A tryptophan on a strand of the Streptomyces bleomycin resistance protein is our landmark today. Around it lie histidines, a tyrosine and a glutamine, with a phenylalanine and an arginine on nearby loops. Our binder is a nanobody. All the structures are modelled, and every verdict on binding is a prediction drawn from the modelled interface, with nothing measured.

Here is the target: MTPDFHRTVPVFRIFDVAKAHEFYLDYLGCTVDWEHRFEPGMPLYTQVSRGDLVLHLSEHHGDATPGSAVYTELSGVRALHAELAGKNYPYLRPGLEQDEIGTSFTLTDPFGNRLRFNEPGAAAQPSDGAPATGTCG

And here is the starting nanobody: QVQLQESGGGLVQPGGSLRLSCAASGDVSSIVIMGWYRQSPGKQRELVATILPFGITYHVYSVKGRFTISRENAKNAWYLQMNSLKPEDTGVYYCHALSSRGGESWGQGTQVTVSS

Predicted structure:
């Protein structure tokens, strides 16, 4: 039988649920799909998502190492960046980076976890018939 | 979507044993967290036991040492072995799943009655 991989979901270590909600829900625009605790006051394990960006956030020791990172490709990275710049999360001012690989920026959550969002190079993508004017720098 | 069906409930005398089974169908590869809850007469539904994604199990204090949750991935099933049953264990037992591609799913429930 050939292996049949389905979904890979990154697990990030978190230490404070309120600060995680500020970053992932209020700022990044994810929604909570579900939360799980053994009992009230015990560590949280939760799934948050925005479109196909799906993350697990865990307060459980040992589920993940703090300061983990993910690299995510998307369409509309400039629109996401502009959306985030317009929000009330004053601790982040991510800069756009553009090179031959693409246009990207990186977010760091309150716990040191990083999300790098990249849209592959516009000059390498088919356009709707418009001339490509990209210049590699 | 994940669909869940319980079986194995029934009437048993104090000190007896039952084994509940939960069979999952549908998008079973998406199941991340699985567990058992129960609802006693006049009370809210409460967690009994659960299995986290990396294999840690948890049993609530009132059943610890008497109940054991387990899973059989080849059958897309998990179980609750209930030993040394007491009248206070009487209630409807529900299997529960949390999914990476969906939300939570509940079974229909199976009645467990512990009385002499």
């Amino acid at each position: 039988m050939t292996p049949d991989f389905h979904r890979t979901v990154p697990v990030f270590r978190i230490f404070d649920v309120a600060k995680a909600h500020e970053f992932y829900l209020d700022y990044l625009g994810c929604t909570v799909d579900w939360e799980h605790r053994f009992e009230p006051g015990m560590p949280l394990y939760t799934q948050v998502s925005r479109g196909d960006l799906v993350l697990h956030l865990s307060e459980h020791h040992g589920d993940a190492t703090p300061g983990s990172a993910v690299y995510t490709e998307l369409s509309g990275v400039r629109a996401l960046h502009a959306e985030l710049a317009g929000k009330n999360y004053p601790y982040l001012r991510p800069g756009l980076e553009q090179d031959e690989i693409g246009t990207s920026f990186t977010l760091t959550d309150p716990f040191g976890n990083r999300l790098r969002f990249n849209e592959p190079g516009a000059a390498a993508q088919p356009s709707d018939g418009a001339p490509a004017t990209g210049t590699c720098g | 979507q994940v669909q869940l069906q319980e079986s194995g409930g029934g009437l048993v005398q104090p000190g007896g044993s039952l084994r509940l089974s939960c069979a999952a169908s549908g998008d079973v590869s998406s199941i991340v967290i699985m567990g058992w809850y129960r609802q006693s007469p006049g009370k809210q539904r409460e967690l009994v036991a659960t299995i986290l994604p990396f294999g840690i199990t948890y049993h609530v204090y009132s059943v610890k040492g008497r109940f054991t949750i387990s899973r059989e991935n080849a059958k897309n099933a998990w179980y609750l072995q209930m030993n040394s049953l007491k009248p206070e264990d009487t209630g409807v037992y529900y299997c529960h799943a949390l999914s990476s591609r969906g939300g939570e799913s509940w079974g229909q429930g199976t009645q467990v009655t512990v009385s002499s």

Numbering runs sequentially along each chain, without an antibody scheme. At the start, the target's Trp34 meets the binder's Val32 and Ile33 in CDR1 and Leu98 in CDR3. CDR2 spreads over the target's His36, Phe38 and Tyr45, while the CDR3 backbone hydrogen-bonds to its Arg7, Trp34 and Gln47. Each variant is made from the best design so far, the incumbent, and compared with it.

We begin with P53W, in CDR2, where the proline rests against the target's Tyr45. According to the prediction, this variant binds far worse than the incumbent. The model finds no convincing placement for it, so there are no new contacts to read. Perhaps the loop needs proline's rigidity, or perhaps an indole is too big here.

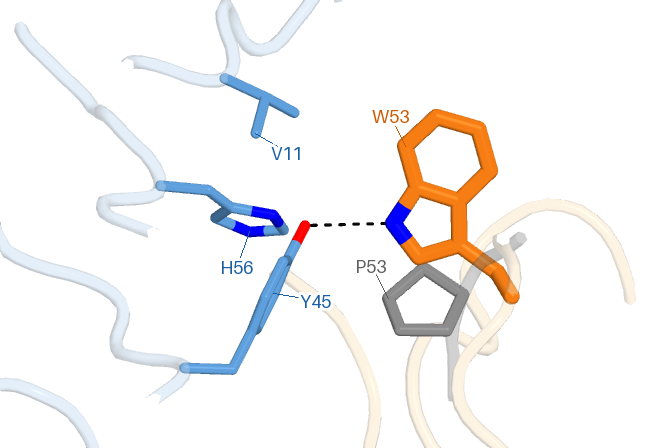
P53W beside the target's Val11, Tyr45 and His56, with the old side chain in gray, the new one in orange and target residues in blue. Each close-up shows one of several predicted models, with close polar atoms joined by dashes; some don't hold up in repeat predictions, and the text doesn't count them.

Next comes L52V+Y58F+G103Y. In CDR2, Leu52 touches the target's Phe38 and His60, and Tyr58 lies against its Phe38, Glu39 and Met42, hydrogen-bonding to Glu39. Gly103, in CDR3, grazes the target's Trp34. The computed verdict is strongly destabilizing for binding, and the pose becomes uncertain. A shorter side chain, a missing hydroxyl and a ring in place of glycine could each contribute, and we can't separate them.

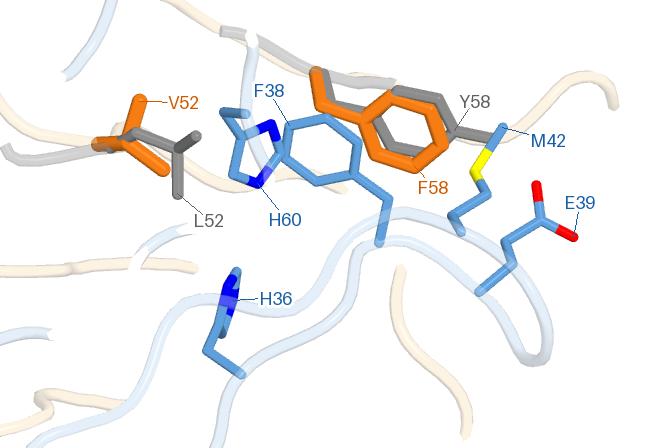
Y58F and L52V, with the variant laid onto the earlier pose, near the target's His36, Phe38, Glu39, Met42 and His60.

Now take F54M. This CDR2 phenylalanine sits against the target's Val11 and Asp63. If I had to sum up the prediction in a word, it'd be neutral. Methionine reaches the same partners, which suggests that a flexible hydrophobic chain can stand in for the ring. Some contacts elsewhere drop out, including the hydrogen bond from the binder's Thr50 to the target's His36, at no evident net cost. The starting design remains the incumbent.

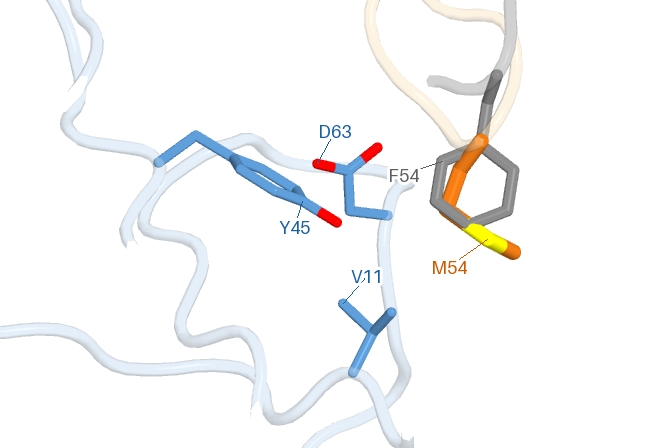
F54M with the target's Val11, Tyr45 and Asp63.

V32Q changes the CDR1 valine that nestles against the target's Trp34 and His56. This variant is predicted to bind far worse, and it can't be positioned reliably. My reading is that a compact, nonpolar side chain suits those rings better than a long one ending in an amide.

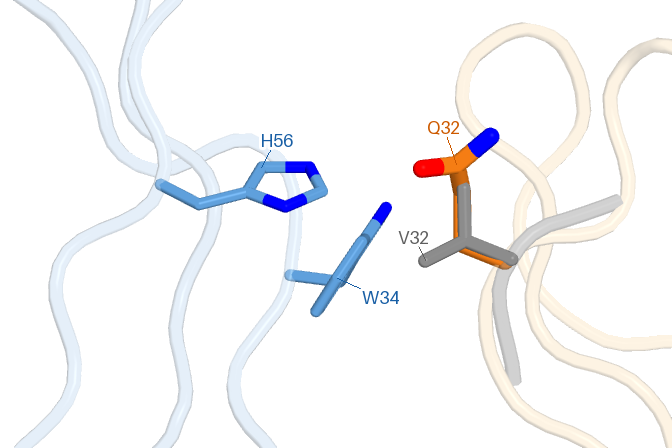
V32Q with the target's Trp34 and His56.

G103R takes us back to the CDR3 glycine at the edge of the target's Trp34. The modelled effect on binding is strongly destabilizing, again without a trustworthy pose. Glycine offers little contact, so its value may lie in its small size or in the backbone shapes it allows.

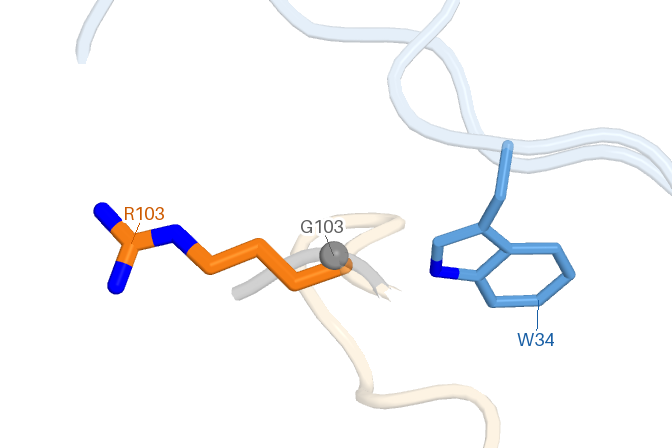
G103R, with the variant laid onto the earlier pose, beside the target's Trp34.

One position earlier we have G102R, where the glycine only brushes the target's Trp34 and Gln47. In a word, the prediction is worse. The arginine finds no lasting partner, and the binder's Ser29 loses its packing against the target's His6. The substitution may constrain CDR3 while giving nothing back.

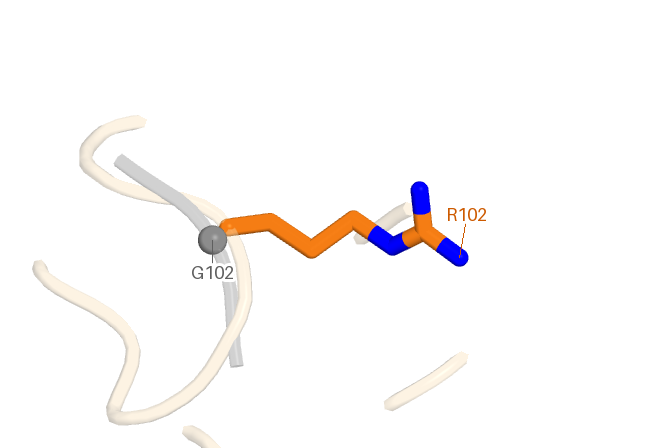
G102R, with no target residue near enough to draw.

Consider I56T, at a CDR2 isoleucine that makes only glancing contact with the target's Phe38. According to the prediction, this variant binds better, and it becomes the incumbent. Threonine has no persistent contact with the target. Elsewhere, the binder's Ser29 eases off the target's His6, and its Arg101 is no longer close to the like charge of the target's Arg7. Less repulsion might help, as might a smaller, polar residue at the rim, but the contacts don't settle the reason.

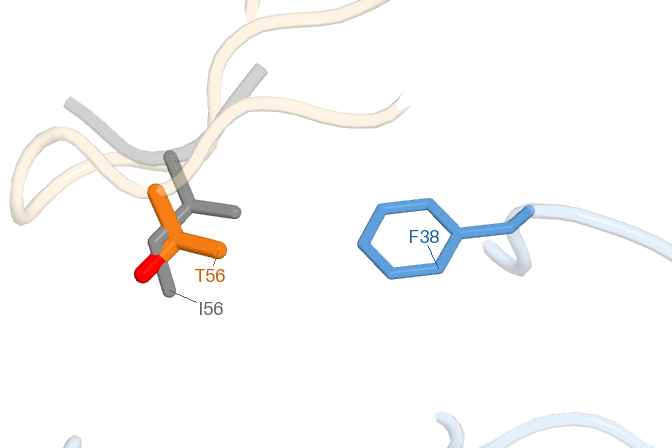
I56T beside the target's Phe38.

With Thr56 in place, we try S29L+R101T+G103M. Each old residue touches the target lightly: Ser29 in CDR1 at His6, and in CDR3, Arg101 at His6 and Arg7 and Gly103 at Trp34. The computed verdict is destabilizing for binding. Leu29 does settle against His6, but Thr101 merely skims the target's Asp33 and Trp34, and Met103 holds on to nothing. The binder's Ser100 gains a backbone hydrogen bond to Trp34, while some packing on the target's Phe38, Tyr45 and His56 disappears. Replacing Gly103 is a suspect, given G103R, though this variant doesn't isolate it.

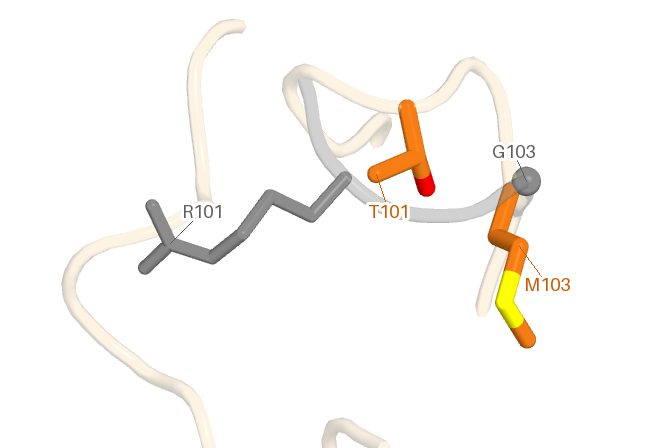
R101T and G103M, with the old binder laid onto the new pose and no target residue near enough to draw.

Then there's P53G+Y58S+S100R. Pro53 leans on the target's Tyr45, Tyr58 covers its Phe38, Glu39 and Met42, and Ser100 in CDR3 makes a backbone hydrogen bond to its Gln47. Put briefly, the prediction is much worse. No dependable pose emerges. Two substitutions strip contact surface from CDR2, and the third brings bulk and positive charge to a region near the target's Arg7, so any of them could be responsible.

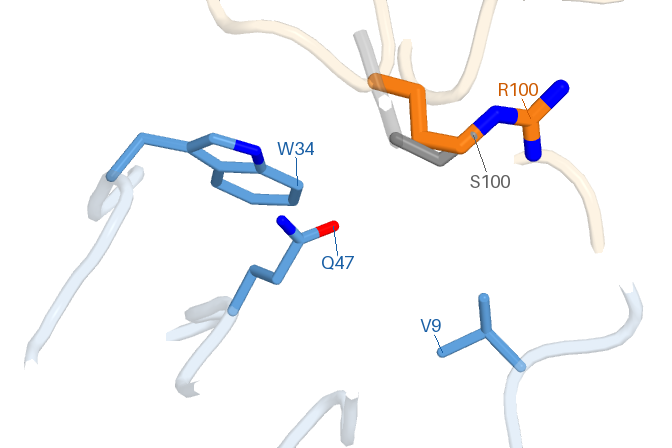
S100R with the target's Val9, Trp34 and Gln47.

S29Y changes only the CDR1 serine that just reaches the target's His6. This variant is predicted to bind better than the incumbent and takes its place. Tyrosine now lies against His6, and its broad ring plausibly offers the histidine a surface that serine can't. The gain comes even though the binder's Arg101 is back near the target's Arg7. Leucine made this contact too, but its own effect was hidden by the accompanying substitutions.

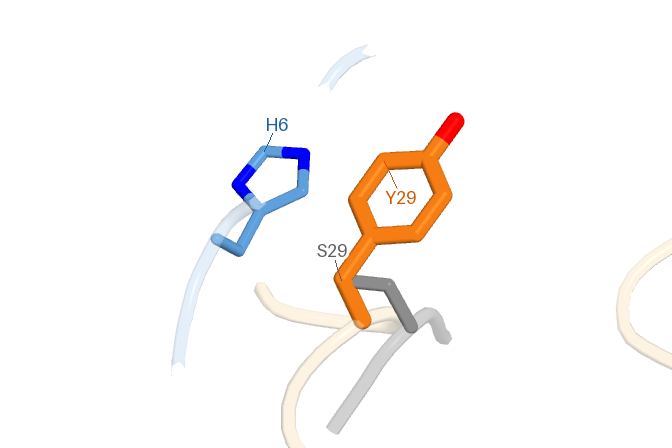
S29Y beside the target's His6.

Carrying Tyr29 and Thr56, we come to F54M+Y58E+S100T. Phe54 touches the target's Val11 and Asp63. Tyr58 spans its Phe38, Glu39 and Met42, with the hydrogen bond to Glu39, and Ser100 makes backbone hydrogen bonds to its Arg7 and Gln47. The modelled effect is stabilizing for binding, and all three substitutions go forward.

The pose shifts. Met54 keeps the old partners, while Glu58 hydrogen-bonds to the target's His36 and still lies against Phe38. Thr100 makes backbone hydrogen bonds to the target's Trp34 and Gln47, and its side chain bonds to Gln47 too. The binder's Tyr29 gains a backbone hydrogen bond to Arg7, its Leu52 trades Phe38 for His36, and its Pro53 takes over from Val32 against the target's His56. Better-matched polar contacts are a reasonable explanation, but the credit belongs to the set.

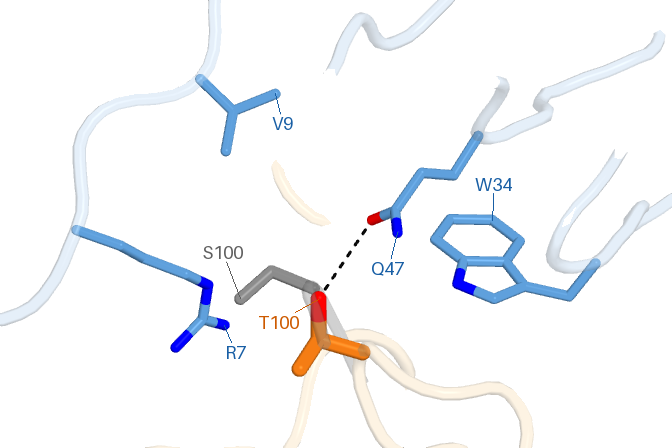
S100T with the target's Arg7, Val9, Trp34 and Gln47.

On that incumbent we try S30E+I33T+T50F. In CDR1, Ser30 grazes the target's Arg7 and Ile33 sits against its Trp34 and His36. In CDR2, Thr50 meets its His36 and Phe38. My short summary of the prediction is much worse. The pose moves again: Phe50 contacts the target's Phe38, Met42 and His60, Thr33 ends up on Phe38, and Glu30 has no stable partner. The binder's Val32 leaves Trp34 for Tyr45. New contacts appear, then, but they may be poor compensation for pulling CDR1 off the tryptophan.

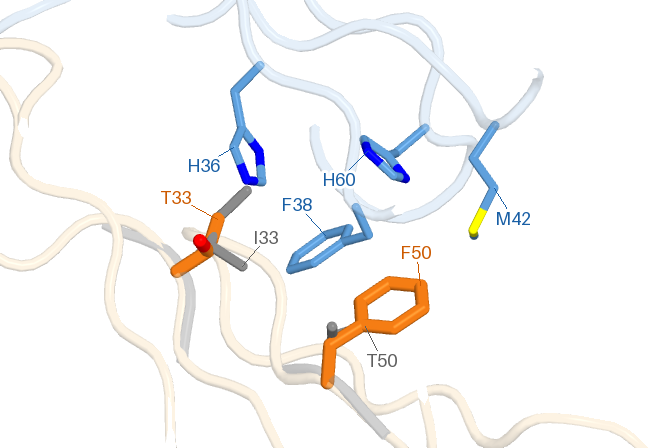
T50F and I33T, with the old binder laid onto the new pose, near the target's His36, Phe38, Met42 and His60.

V32S revisits the CDR1 valine, which in the incumbent rests on the target's Trp34. According to the prediction, this variant binds far worse. Serine still touches Trp34, but the backbone hydrogen bond to that tryptophan passes from the binder's Thr100 to Ser99, and its Pro53 loses the target's His56. Both a longer and a shorter polar residue have now fared badly here, which suggests that valine's branched, nonpolar shape matters.

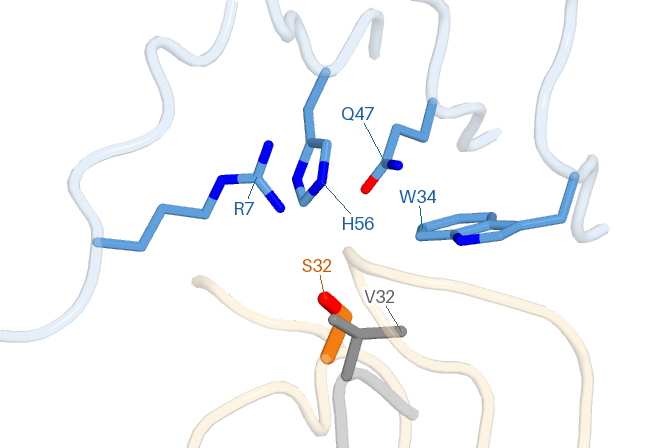
V32S with the target's Arg7, Trp34, Gln47 and His56.

S30G removes the CDR1 side chain that lightly touches the target's Arg7. The computed verdict is strongly destabilizing for binding. Glycine makes no consistent contact. The binder's Tyr29 loses its backbone hydrogen bond to Arg7, and its Leu52 comes off the target's His36 and His60, although CDR3 gains backbone hydrogen bonds. Serine's slight contact hardly explains so large an effect, so I suspect a change in the shape or flexibility of CDR1.

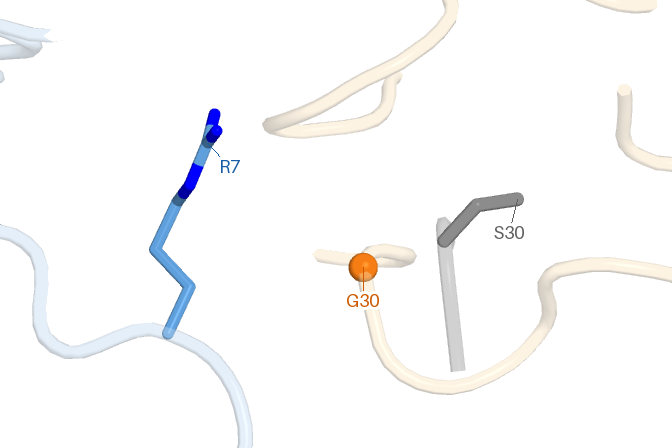
S30G beside the target's Arg7.

Now look at L52M, where the CDR2 leucine lies against the target's His36 and His60. In a word, the prediction is worse. Methionine keeps His36 but exchanges His60 for the target's Tyr45, and the binder's Thr50 loses its contact with His36. Leucine's branch probably fits between the histidines better than a straight chain does.

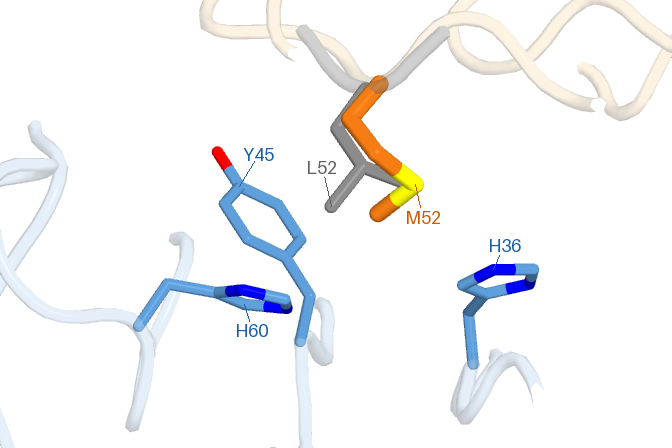
L52M with the target's His36, Tyr45 and His60.

The best design overall is therefore S29Y+F54M+I56T+Y58E+S100T. It is predicted to bind far better than the starting nanobody, and its interface is modelled with confidence.

Here is its sequence: QVQLQESGGGLVQPGGSLRLSCAASGDVYSIVIMGWYRQSPGKQRELVATILPMGTTEHVYSVKGRFTISRENAKNAWYLQMNSLKPEDTGVYYCHALSTRGGESWGQGTQVTVSS

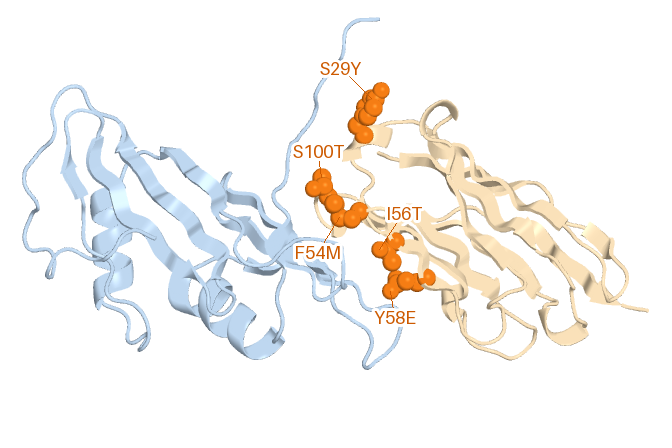
The whole final complex, with the target in pale blue, the binder in pale orange and the side chains that differ from the start as orange spheres.

So what does this target want from a binder? The predictions favor nonpolar cover for its Trp34, supplied by the binder's Val32, Ile33 and Leu98, with the clearest evidence for valine. In CDR2 they favor a branched Leu52 against the target's His36 and His60, and Pro53 against its Tyr45 and His56, while position 54 accepts either phenylalanine or methionine. The target's Phe38 is covered by the binder's Leu47, Thr50, Glu58 and Val60.

Around that core, the predictions favor tyrosine at binder position 29, against the target's His6, and a small, polar threonine at 56. They also favor Glu58 and Thr100, hydrogen-bonded to the target's His36 and Gln47 respectively, though these are only tested together, alongside Met54. They argue against polar residues at binder position 32, tryptophan at 53, glycine at 30, and large side chains in place of Gly102 or Gly103. Those last three positions hardly touch the target, yet changing any one of them can cost predicted binding.